# Redesigning a minibinder against TsaE

The target was the tRNA threonylcarbamoyladenosine biosynthesis protein TsaE from Alphaproteobacteria.

Target sequence: MTGTTLACTLYSPAQTCDVARALAPRLGAGDVILVSGDVGAGKTHFARCLIQARLIAPEDVPSPTYTLVQTYPVPDGEVWHADLYRVTGPSEIIELGLTDAFDAAICLVEWPDRLGDLAPENALWLDLAMTDRPEMRRMTLRWRDPRWASRLEGLCDG

Starting binder sequence: SREELRRRILELIENQARRTKDVIRRLAEERARRGEAGGMSPEEARELADRMFDFFYRRSRERLLEALDKDPEEVRLRLFRQ

Predicted complex (target, then binder):
């Protein structure tokens, strides 16, 4: 299936975490999730829950707002967590090693518009939008690579 | 305390940065071994990656220190809020 979308409503931060936890074991090296949404939409919460579901041993998963990229060892490699808000150009992204990581690791990238043409064609685009109810989020997923159909099966059922 | 919170946050972030730098260095070496580093040896590629990471991280570290000096509790909230 080329070019498709999936949308669901998350009624609480706990449901955001439930989705992240359900997705986490389905990911592998070469999987990139591009997470968009405004400040406070839950992007880091989603990423933290996903990373924590893959960790061998518990550790803090702070926002990468200061480091730009952070890495976490997992049983079969690494998860990269990136926040591109302060990035000013594509050379920084390449020089931080993020484009190499797209082929080698699981990558969670916040503020992905900063990637421009560097965004992988096979990535999953995940948007978190706030609603008029303060804890509710609308999650919209879109992809072109057929790998995601099986990975996302049942994810928004409920 | 304020000073203890500042120290703990800085230690956390520095440890995260050190781990990430090590990963970036290893990826640079691997690219060079595959002949994908413009003729650089693996050691040259690793050293360049090391210097580039330090260059980008220095500015981020300065922002972190300034923010911690101002309000370490606000930094904590930013790092761990949803």
């Amino acid at each position: 299936m080329t070019g498709t979308t999936l949308a669901c409503t998350l009624y609480s931060p706990a449901q955001t975490c439930d989705v992240a936890r359900a997705l986490a074991p389905r990911l592998g090296a070469g999987d990139v999730i591009l997470v968009s949404g405004d400040v406070g939409a839950g992007k880091t919460h989603f990423a933290r829950c996903l990373i924590q579901a893959r960790l061998i041993a518990p550790e803090d998963v702070p926002s990468p707002t200061y480091t730009l990229v952070q890495t976490y060892p997992v049983p079969d490699g690494e998860v990269w967590h990136a926040d591109l808000y302060r990035v000013t150009g594509p050379s920084e992204i390449i020089e931080l090693g993020l484009t190499d990581a797209f082929d080698a690791a699981i990558c969670l990238v916040e503020w992905p518009d900063r990637l421009g043409d560097l965004a992988p064609e096979n990535a999953l685009w995940l948007d978190l939008a706030m609603t008029d109810r303060p804890e509710m989020r609308r999650m919209t997923l879109r992809w072109r690579d057929p790998r995601w159909a099986s990975r996302l099966e049942g994810l928004c059922d409920g | 305390s304020r000073e203890e919170l500042r120290r703990r946050i800085l230690e956390l972030i520095e440890n995260q940065a050190r781990r990430t730098k090590d990963v970036i260095r290893r990826l640079a070496e691997e690219r060079a071994r595959r002949g994908e580093a413009g003729g650089m040896s693996p050691e040259e590629a690793r050293e360049l990656a090391d210097r580039m990471f330090d260059f980008f991280y220095r500015r981020s570290r300065e922002r972190l220190l300034e923010a911690l000096d101002k309000d370490p509790e606000e930094v904590r909230l930013r790092l761990f809020r949803q």

None of these binders was made or assayed; all structures and binding effects are predictions.

1. Arg19→Phe + Arg78→Ala + Leu79→Ile was predicted to diminish binding sharply relative to the starting design. On the binder's first helix, Arg19 had formed a salt bridge with target Glu59 and a hydrogen bond to the target Thr71 backbone. Phenylalanine lay against the same strand but could make neither bond. On the third helix, Ala78 gave up a hydrogen bond to target Tyr66, and Ile79 lost a backbone hydrogen bond to target Arg48. Each mutation removed a polar interaction, so the cost may have been shared.

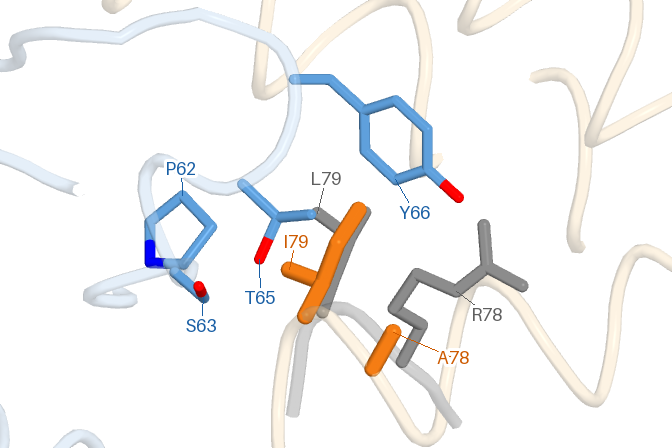
Leu79→Ile and Arg78→Ala beside target Pro62, Ser63, Thr65 and Tyr66, with old side chains gray, new ones orange and target residues blue. Dashes in these pictures mark polar contacts in a single prediction; some don't hold up in repeat predictions, and the text doesn't count them.

2. Ala17→Gly + Met52→Phe + Leu79→Val underperformed badly in silico. Binder position 17 made no lasting contact either way, and Phe52 rested on target Glu95 as methionine had. The shorter Val79 lost target Pro62 and the backbone bond to Arg48, while its binder neighbor Phe80 came away from target Asp60 and Pro62. Valine and glycine both suit helices poorly, so loosened helices may have contributed.

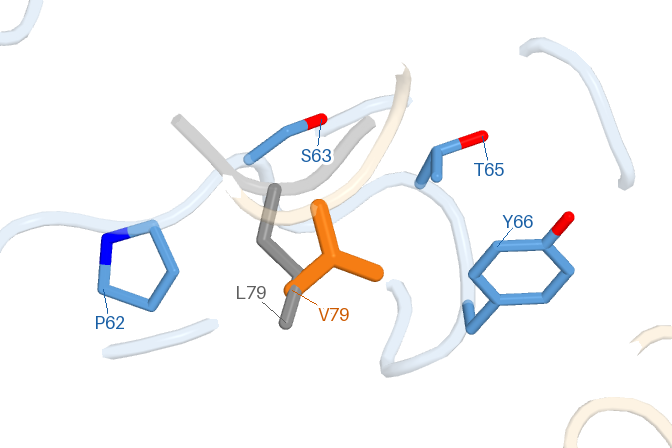
Leu79→Val with target Pro62, Ser63, Thr65 and Tyr66.

3. Ile13→Asp + Ala17→Leu + Leu79→Tyr was far inferior by the score. The variant could not be placed reliably on the target, leaving no new contacts to inspect. Binder Ile13 had only grazed the target, whereas Leu79 had fitted against the rings of target Pro62 and Tyr66. Tyrosine may have been too bulky there, although the added charge and bulk on the first helix could also have mattered.

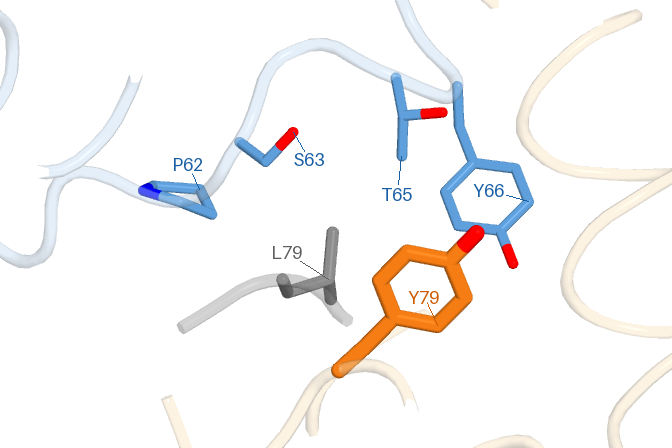
Leu79→Tyr, laid onto the earlier design's pose, near target Pro62, Ser63 and Tyr66.

4. Arg63→Ala + Arg78→Phe + Phe80→Tyr was expected to reduce affinity. Both binder arginines had sat near target Arg86, so removing them should have eased repulsion, and Tyr80 added a hydrogen bond to target Asp60. However, Ala63 hardly reached the target, Phe78 could not hydrogen-bond to target Tyr66, and binder Val75 slipped off that ring. These losses may have outweighed the gains.

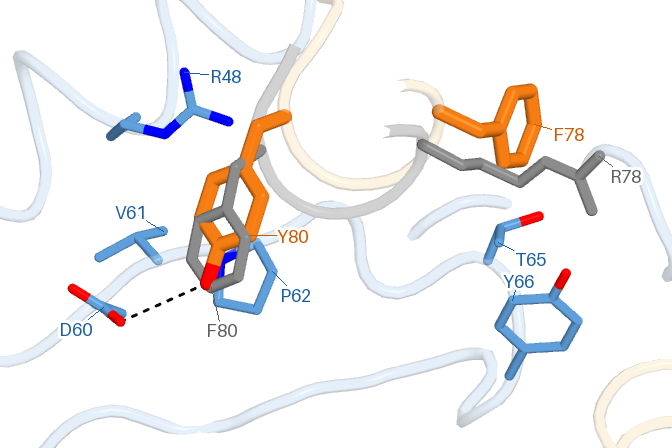
Phe80→Tyr and Arg78→Phe among target Arg48, Asp60, Pro62, Thr65 and Tyr66.

5. With Thr20→Leu + Leu79→Trp + Phe80→Asp, predicted binding diminished greatly. Leu20 lacked the hydroxyl through which threonine had bonded to the target Thr71 backbone, and farther along the first helix, binder Ile24 and Leu27 lost their hold on target Trp80. The large Trp79 merely brushed target Pro62 and kept neither of leucine's backbone bonds, while binder Asp80 found no stable partner. Two separate patches thus deteriorated together.

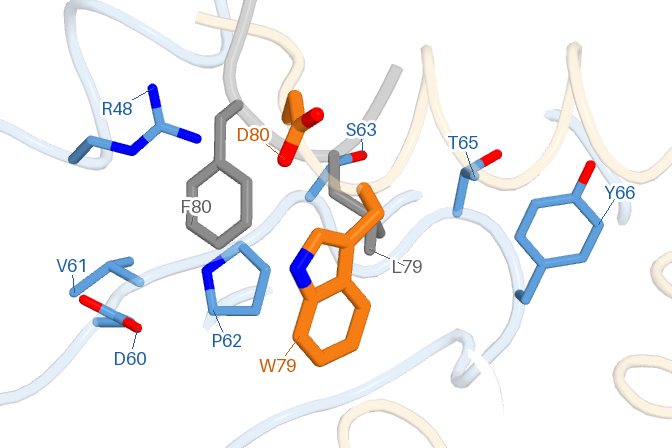
Leu79→Trp and Phe80→Asp near target Arg48, Asp60, Pro62, Ser63 and Tyr66.

6. Thr20→Ile + Phe56→Glu + Val75→Arg + Leu79→Phe underperformed by a wide margin in silico, and no dependable complex emerged. On the binder's second helix, Phe56 had covered target Glu92 and Leu96, where a glutamate would probably meet repulsion. Ile20 removed a bonding hydroxyl, and the other mutations replaced the aliphatic side chains lying against target Tyr66. Any of these could have been responsible.

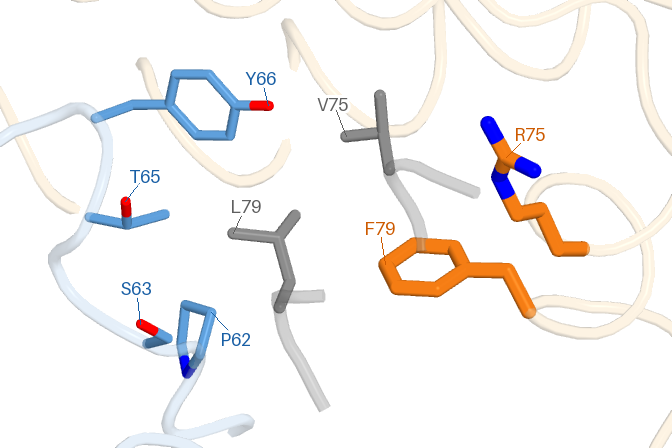
Leu79→Phe and Val75→Arg, superimposed on the earlier design's pose, with target Pro62, Thr65 and Tyr66.

7. Arg31→Met + Arg78→Lys + Leu79→Lys was expected to reduce affinity severely. Its binding geometry was uncertain, so only the old contacts offered clues. Methionine could not preserve the salt bridge from binder position 31 to target Asp100. Lys78 conserved its charge, but Lys79 put a new one where leucine had made hydrophobic contact with target Pro62 and Tyr66, plausibly a poor exchange.

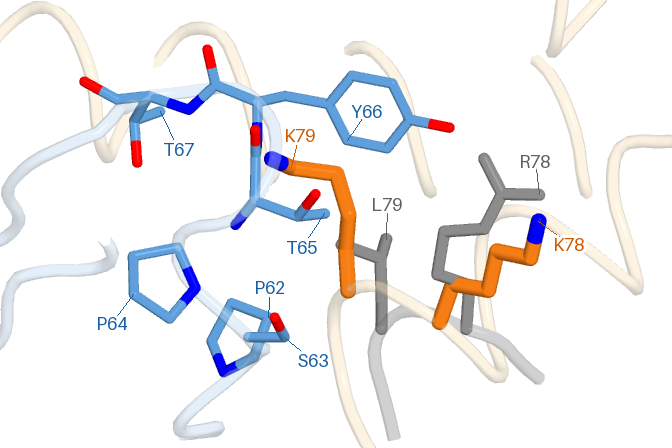
Leu79→Lys and Arg78→Lys, laid onto the earlier design's pose, along target Pro62 through Thr67.

8. Thr20→Phe + Ile24→Val + Val75→Phe proved greatly inferior by the score and yielded no trustworthy placement. Binder Thr20 had sat close against the target strand carrying Val69 and Thr71, where a phenyl ring would lose the hydrogen bond and might not fit. Val24 also shortened a side chain that had reached target Trp80 and Leu96, and Phe75 added bulk beside target Tyr66.

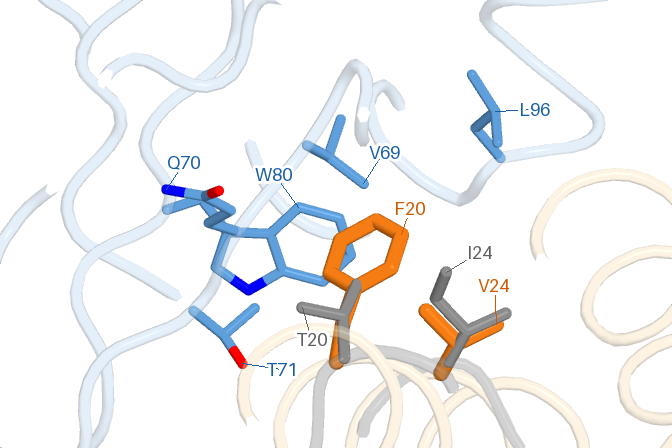
Thr20→Phe and Ile24→Val, overlaid on the earlier design's pose, with target Val69, Thr71, Trp80 and Leu96.

9. Ile13→Val + Leu27→Ile + Ala67→Ile + Phe80→Trp was predicted to diminish binding substantially. The contacts did not explain so large a drop. The binder's new Trp80 kept target Asp60 and Pro62 and spread onto Arg48 and Val61, Ile27 added target Asp100, and binder positions 13 and 67 stayed marginal. The one clear loss was the hydrogen bond from binder Arg78 to target Tyr66.

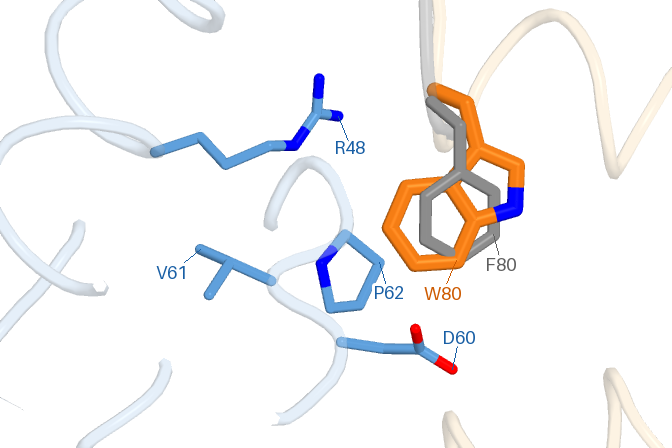
Phe80→Trp beside target Arg48, Asp60, Val61 and Pro62.

10. Met52→Ser + Phe53→Tyr + Leu64→Arg heavily underperformed the starting sequence, still the best design so far, in silico. No reliable arrangement was found for this second-helix variant. Binder Leu64 had leaned on target Tyr66 and Met52 on target Glu95, while Phe53 had no persistent target contact. Making all three more polar may have weakened both the interface and the binder's own core.

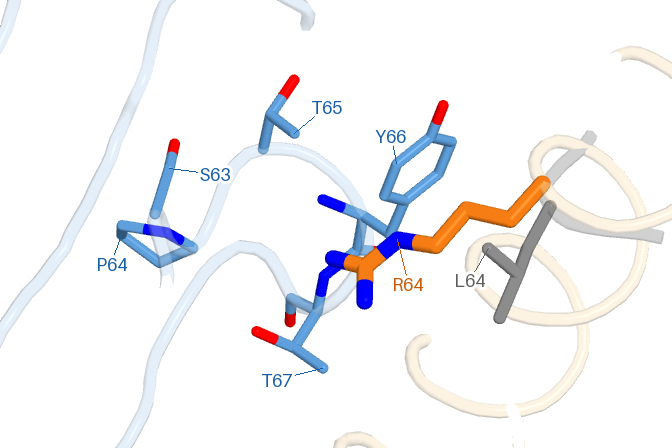
Leu64→Arg, placed on the earlier design's pose, near target Ser63 through Thr67.

11. Gln16→Asn + Arg31→Lys + Tyr57→Trp + Gln82→Gly was predicted to boost binding and became the best design so far, with all four mutations carried forward. The shorter Asn16 gave up target Pro62 and Tyr72, kept Gln70 and gained a hydrogen bond to the Thr71 backbone. Trp57 reached target Thr67, which the smaller tyrosine had not engaged. Lys31 preserved the salt bridge to target Asp100, and Gly82 largely released target His45. Elsewhere, binder Ile13 settled onto target Pro62, and binder Arg78 lost its hydrogen bond to target Tyr66, suggesting that this bond was dispensable. Asn16 and Trp57 were plausible contributors, but neither was tried alone.

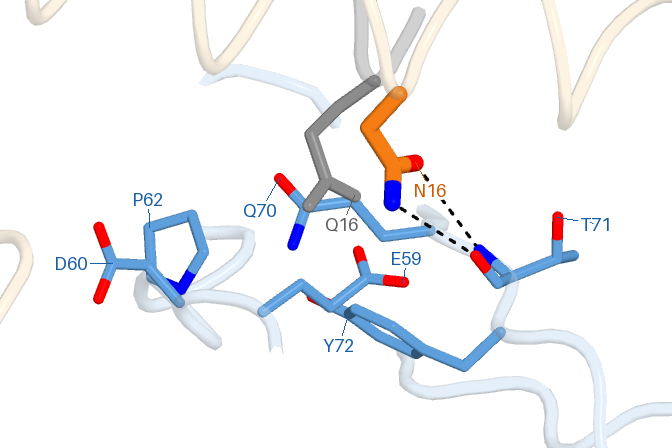
Gln16→Asn with target Pro62, Gln70, Thr71 and Tyr72.

12. Arg19→Lys + Leu27→Trp + Met52→Lys was far inferior by the score to the round 11 design. Lys19 retained the salt bridge to target Glu59 but lost the target Thr71 backbone bond and the contacts with Tyr72 and Pro73. Binder Asn16 and Thr20 also lost hydrogen bonds to target Thr71. Trp27 extended to target Ala104 and Ala105, and Lys52 touched target Glu95 without forming a salt bridge. The first helix's grip on the strand seemed to suffer, whether from losing the guanidinium group or from accommodating the indole.

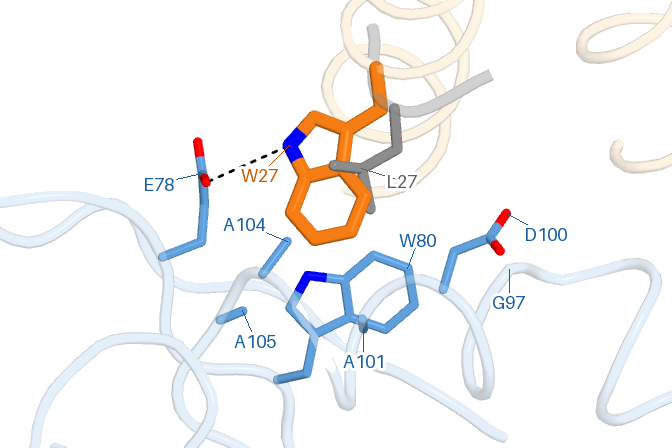
Leu27→Trp among target Trp80, Ala101, Ala104 and Ala105.

13. For Arg8→Lys + Leu12→Ala + Arg19→Ala + Lys31→His, a large reduction in affinity was expected, and the complex could not be modelled with confidence. Ala19 removed the side chain that had linked target Glu59 with the Thr71 strand. Ala12 offered less surface to target Asp60 and Pro62, and a mostly neutral His31 would pair poorly with target Asp100. Binder Arg8 had no regular target partner and seemed the least likely cause.

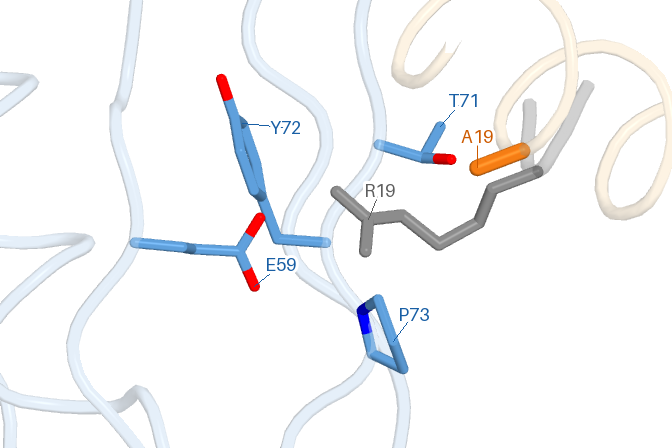
Arg19→Ala beside target Glu59, Thr71, Tyr72 and Pro73.

14. Asn16→His + Arg19→Asn + Phe56→Tyr underperformed severely in silico, again without a credible pose. Binder Asn16 and Arg19 had both hydrogen-bonded to the target Thr71 backbone. Histidine would alter that geometry, and asparagine at 19 had neither the reach nor the charge for target Glu59. Tyr56 added a hydroxyl near target Glu92 and Leu96, but this round could not separate its effect from the others.

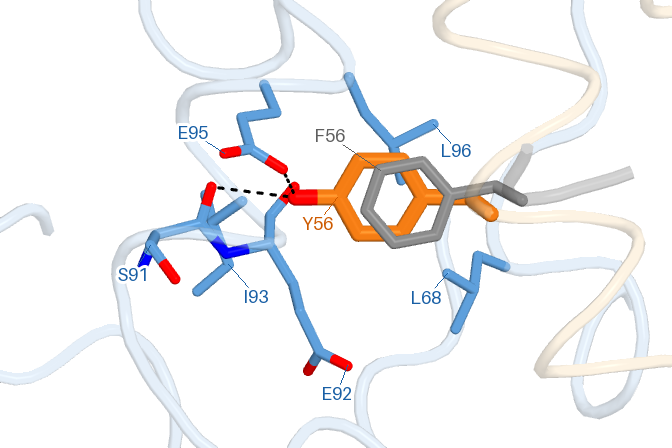
Phe56→Tyr with target Leu68, Glu92, Ile93, Glu95 and Leu96.

15. Ile13→Leu + Phe80→Glu + Arg81→His left predicted binding essentially unchanged and was not carried forward. Binder Glu80 gave up phenylalanine's contacts with target Asp60 and Pro62 but formed a salt bridge with target Arg48, keeping the backbone bond to that residue. Leu13 shifted from target Pro62 to Thr67, and His81 remained peripheral. The new charge pair may have offset the lost packing.

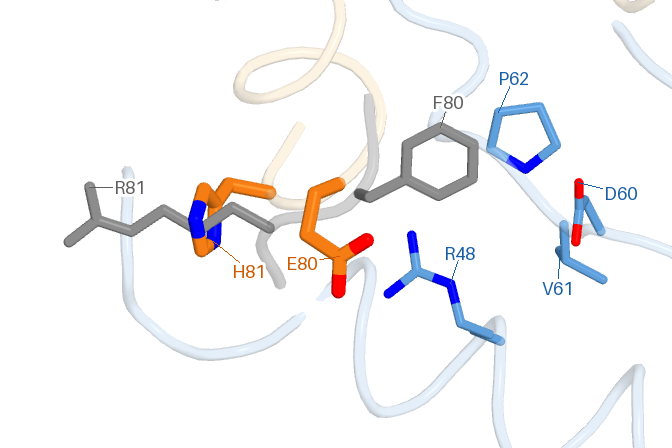
Phe80→Glu and Arg81→His near target Arg48, Asp60, Val61 and Pro62.

16. Met52→Asp + Phe53→Tyr + Ser60→Phe was expected to reduce affinity drastically, and its position on the target was unresolved. The small binder Ser60 had hydrogen-bonded to the target Tyr66 backbone, a close approach that phenylalanine would probably obstruct. Asp52 would also bring negative charge next to target Glu95. Phe53→Tyr had appeared in round 10 as well, but never by itself.

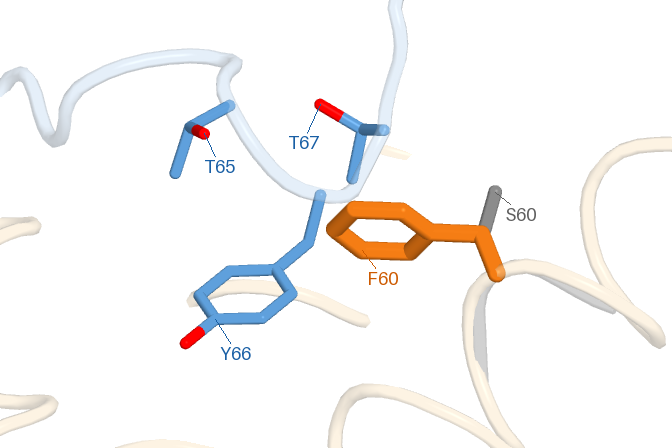
Ser60→Phe, laid onto the earlier design's pose, with target Thr65, Tyr66 and Thr67.

17. Leu12→Val + Phe56→Tyr + Arg81→Glu outperformed the best design so far in silico, and all three mutations were kept. Tyr56 maintained the ring's contacts with target Glu92 and Leu96 and added packing and a hydrogen bond with Glu95. Val12 kept target Pro62 but let go of Asp60, while Glu81 only skimmed target Arg48. Binder Thr20 gained contact with target Val69, and binder Leu79 moved from target Pro62 to Ser63. The new hydroxyl bond was a reasonable explanation, though not isolated, and the result suggested that round 14 had suffered mainly from its other mutations.

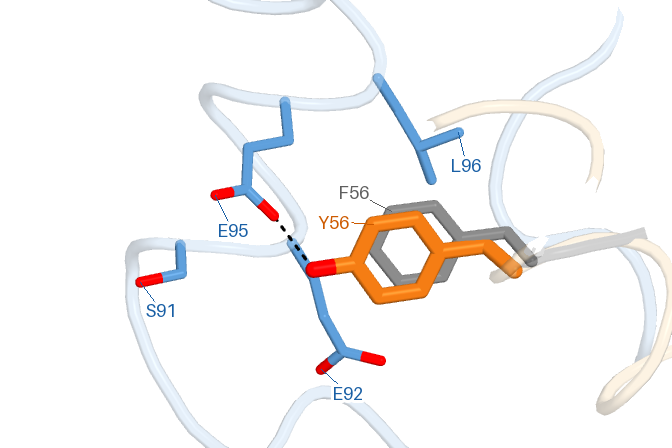
Phe56→Tyr beside target Ser91, Glu92, Glu95 and Leu96.

The round 17 design was the best overall and was far superior to the start by the score. It carried Leu12→Val + Gln16→Asn + Arg31→Lys + Phe56→Tyr + Tyr57→Trp + Arg81→Glu + Gln82→Gly.

Final binder sequence: SREELRRRILEVIENNARRTKDVIRRLAEEKARRGEAGGMSPEEARELADRMFDFYWRRSRERLLEALDKDPEEVRLRLFEG

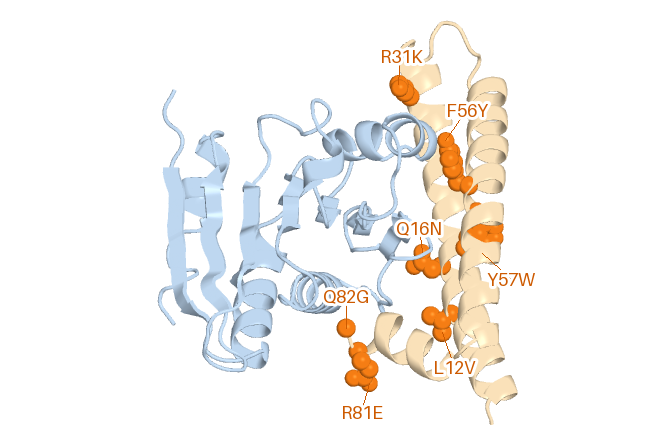
The whole final complex, with the target pale blue, the binder pale orange and side chains that differ from the start as orange spheres.

The predictions favored a first helix that hydrogen-bonded to the target Thr71 backbone through Asn16, Arg19 and Thr20. Beside these, aliphatic binder residues at 23, 24 and 27 covered target Trp80, and those at 12 and 13 met target Pro62. Positive side chains at binder positions 19, 26 and 31 paired with target Glu59, Glu78 and Asp100, respectively.

On the second helix, the favored design set Met52, Tyr56 and Arg59 against the target's acidic Glu92 and Glu95, with Trp57 on target Thr67. A small, polar Ser60 bonded to the backbone of target Tyr66, and binder Leu64 and Leu79 lay against that residue. From the third helix, Leu79 also made backbone bonds to target Arg48 and Ser63. Binder position 80 appeared to accept either phenylalanine or a salt-bridging glutamate, and positions 81 and 82 tolerated change.

The predictions argued against replacing binder Arg19, Thr20, Met52 or Leu79, since every variant that did so fared much worse, although always alongside other mutations. They also gave no support to bulk for its own sake: variants with tryptophan at binder position 27 or 80 touched more of the target there yet fell far behind. The favored designs kept the hydrophobic patches covered while adding hydrogen bonds through modest changes in side chains.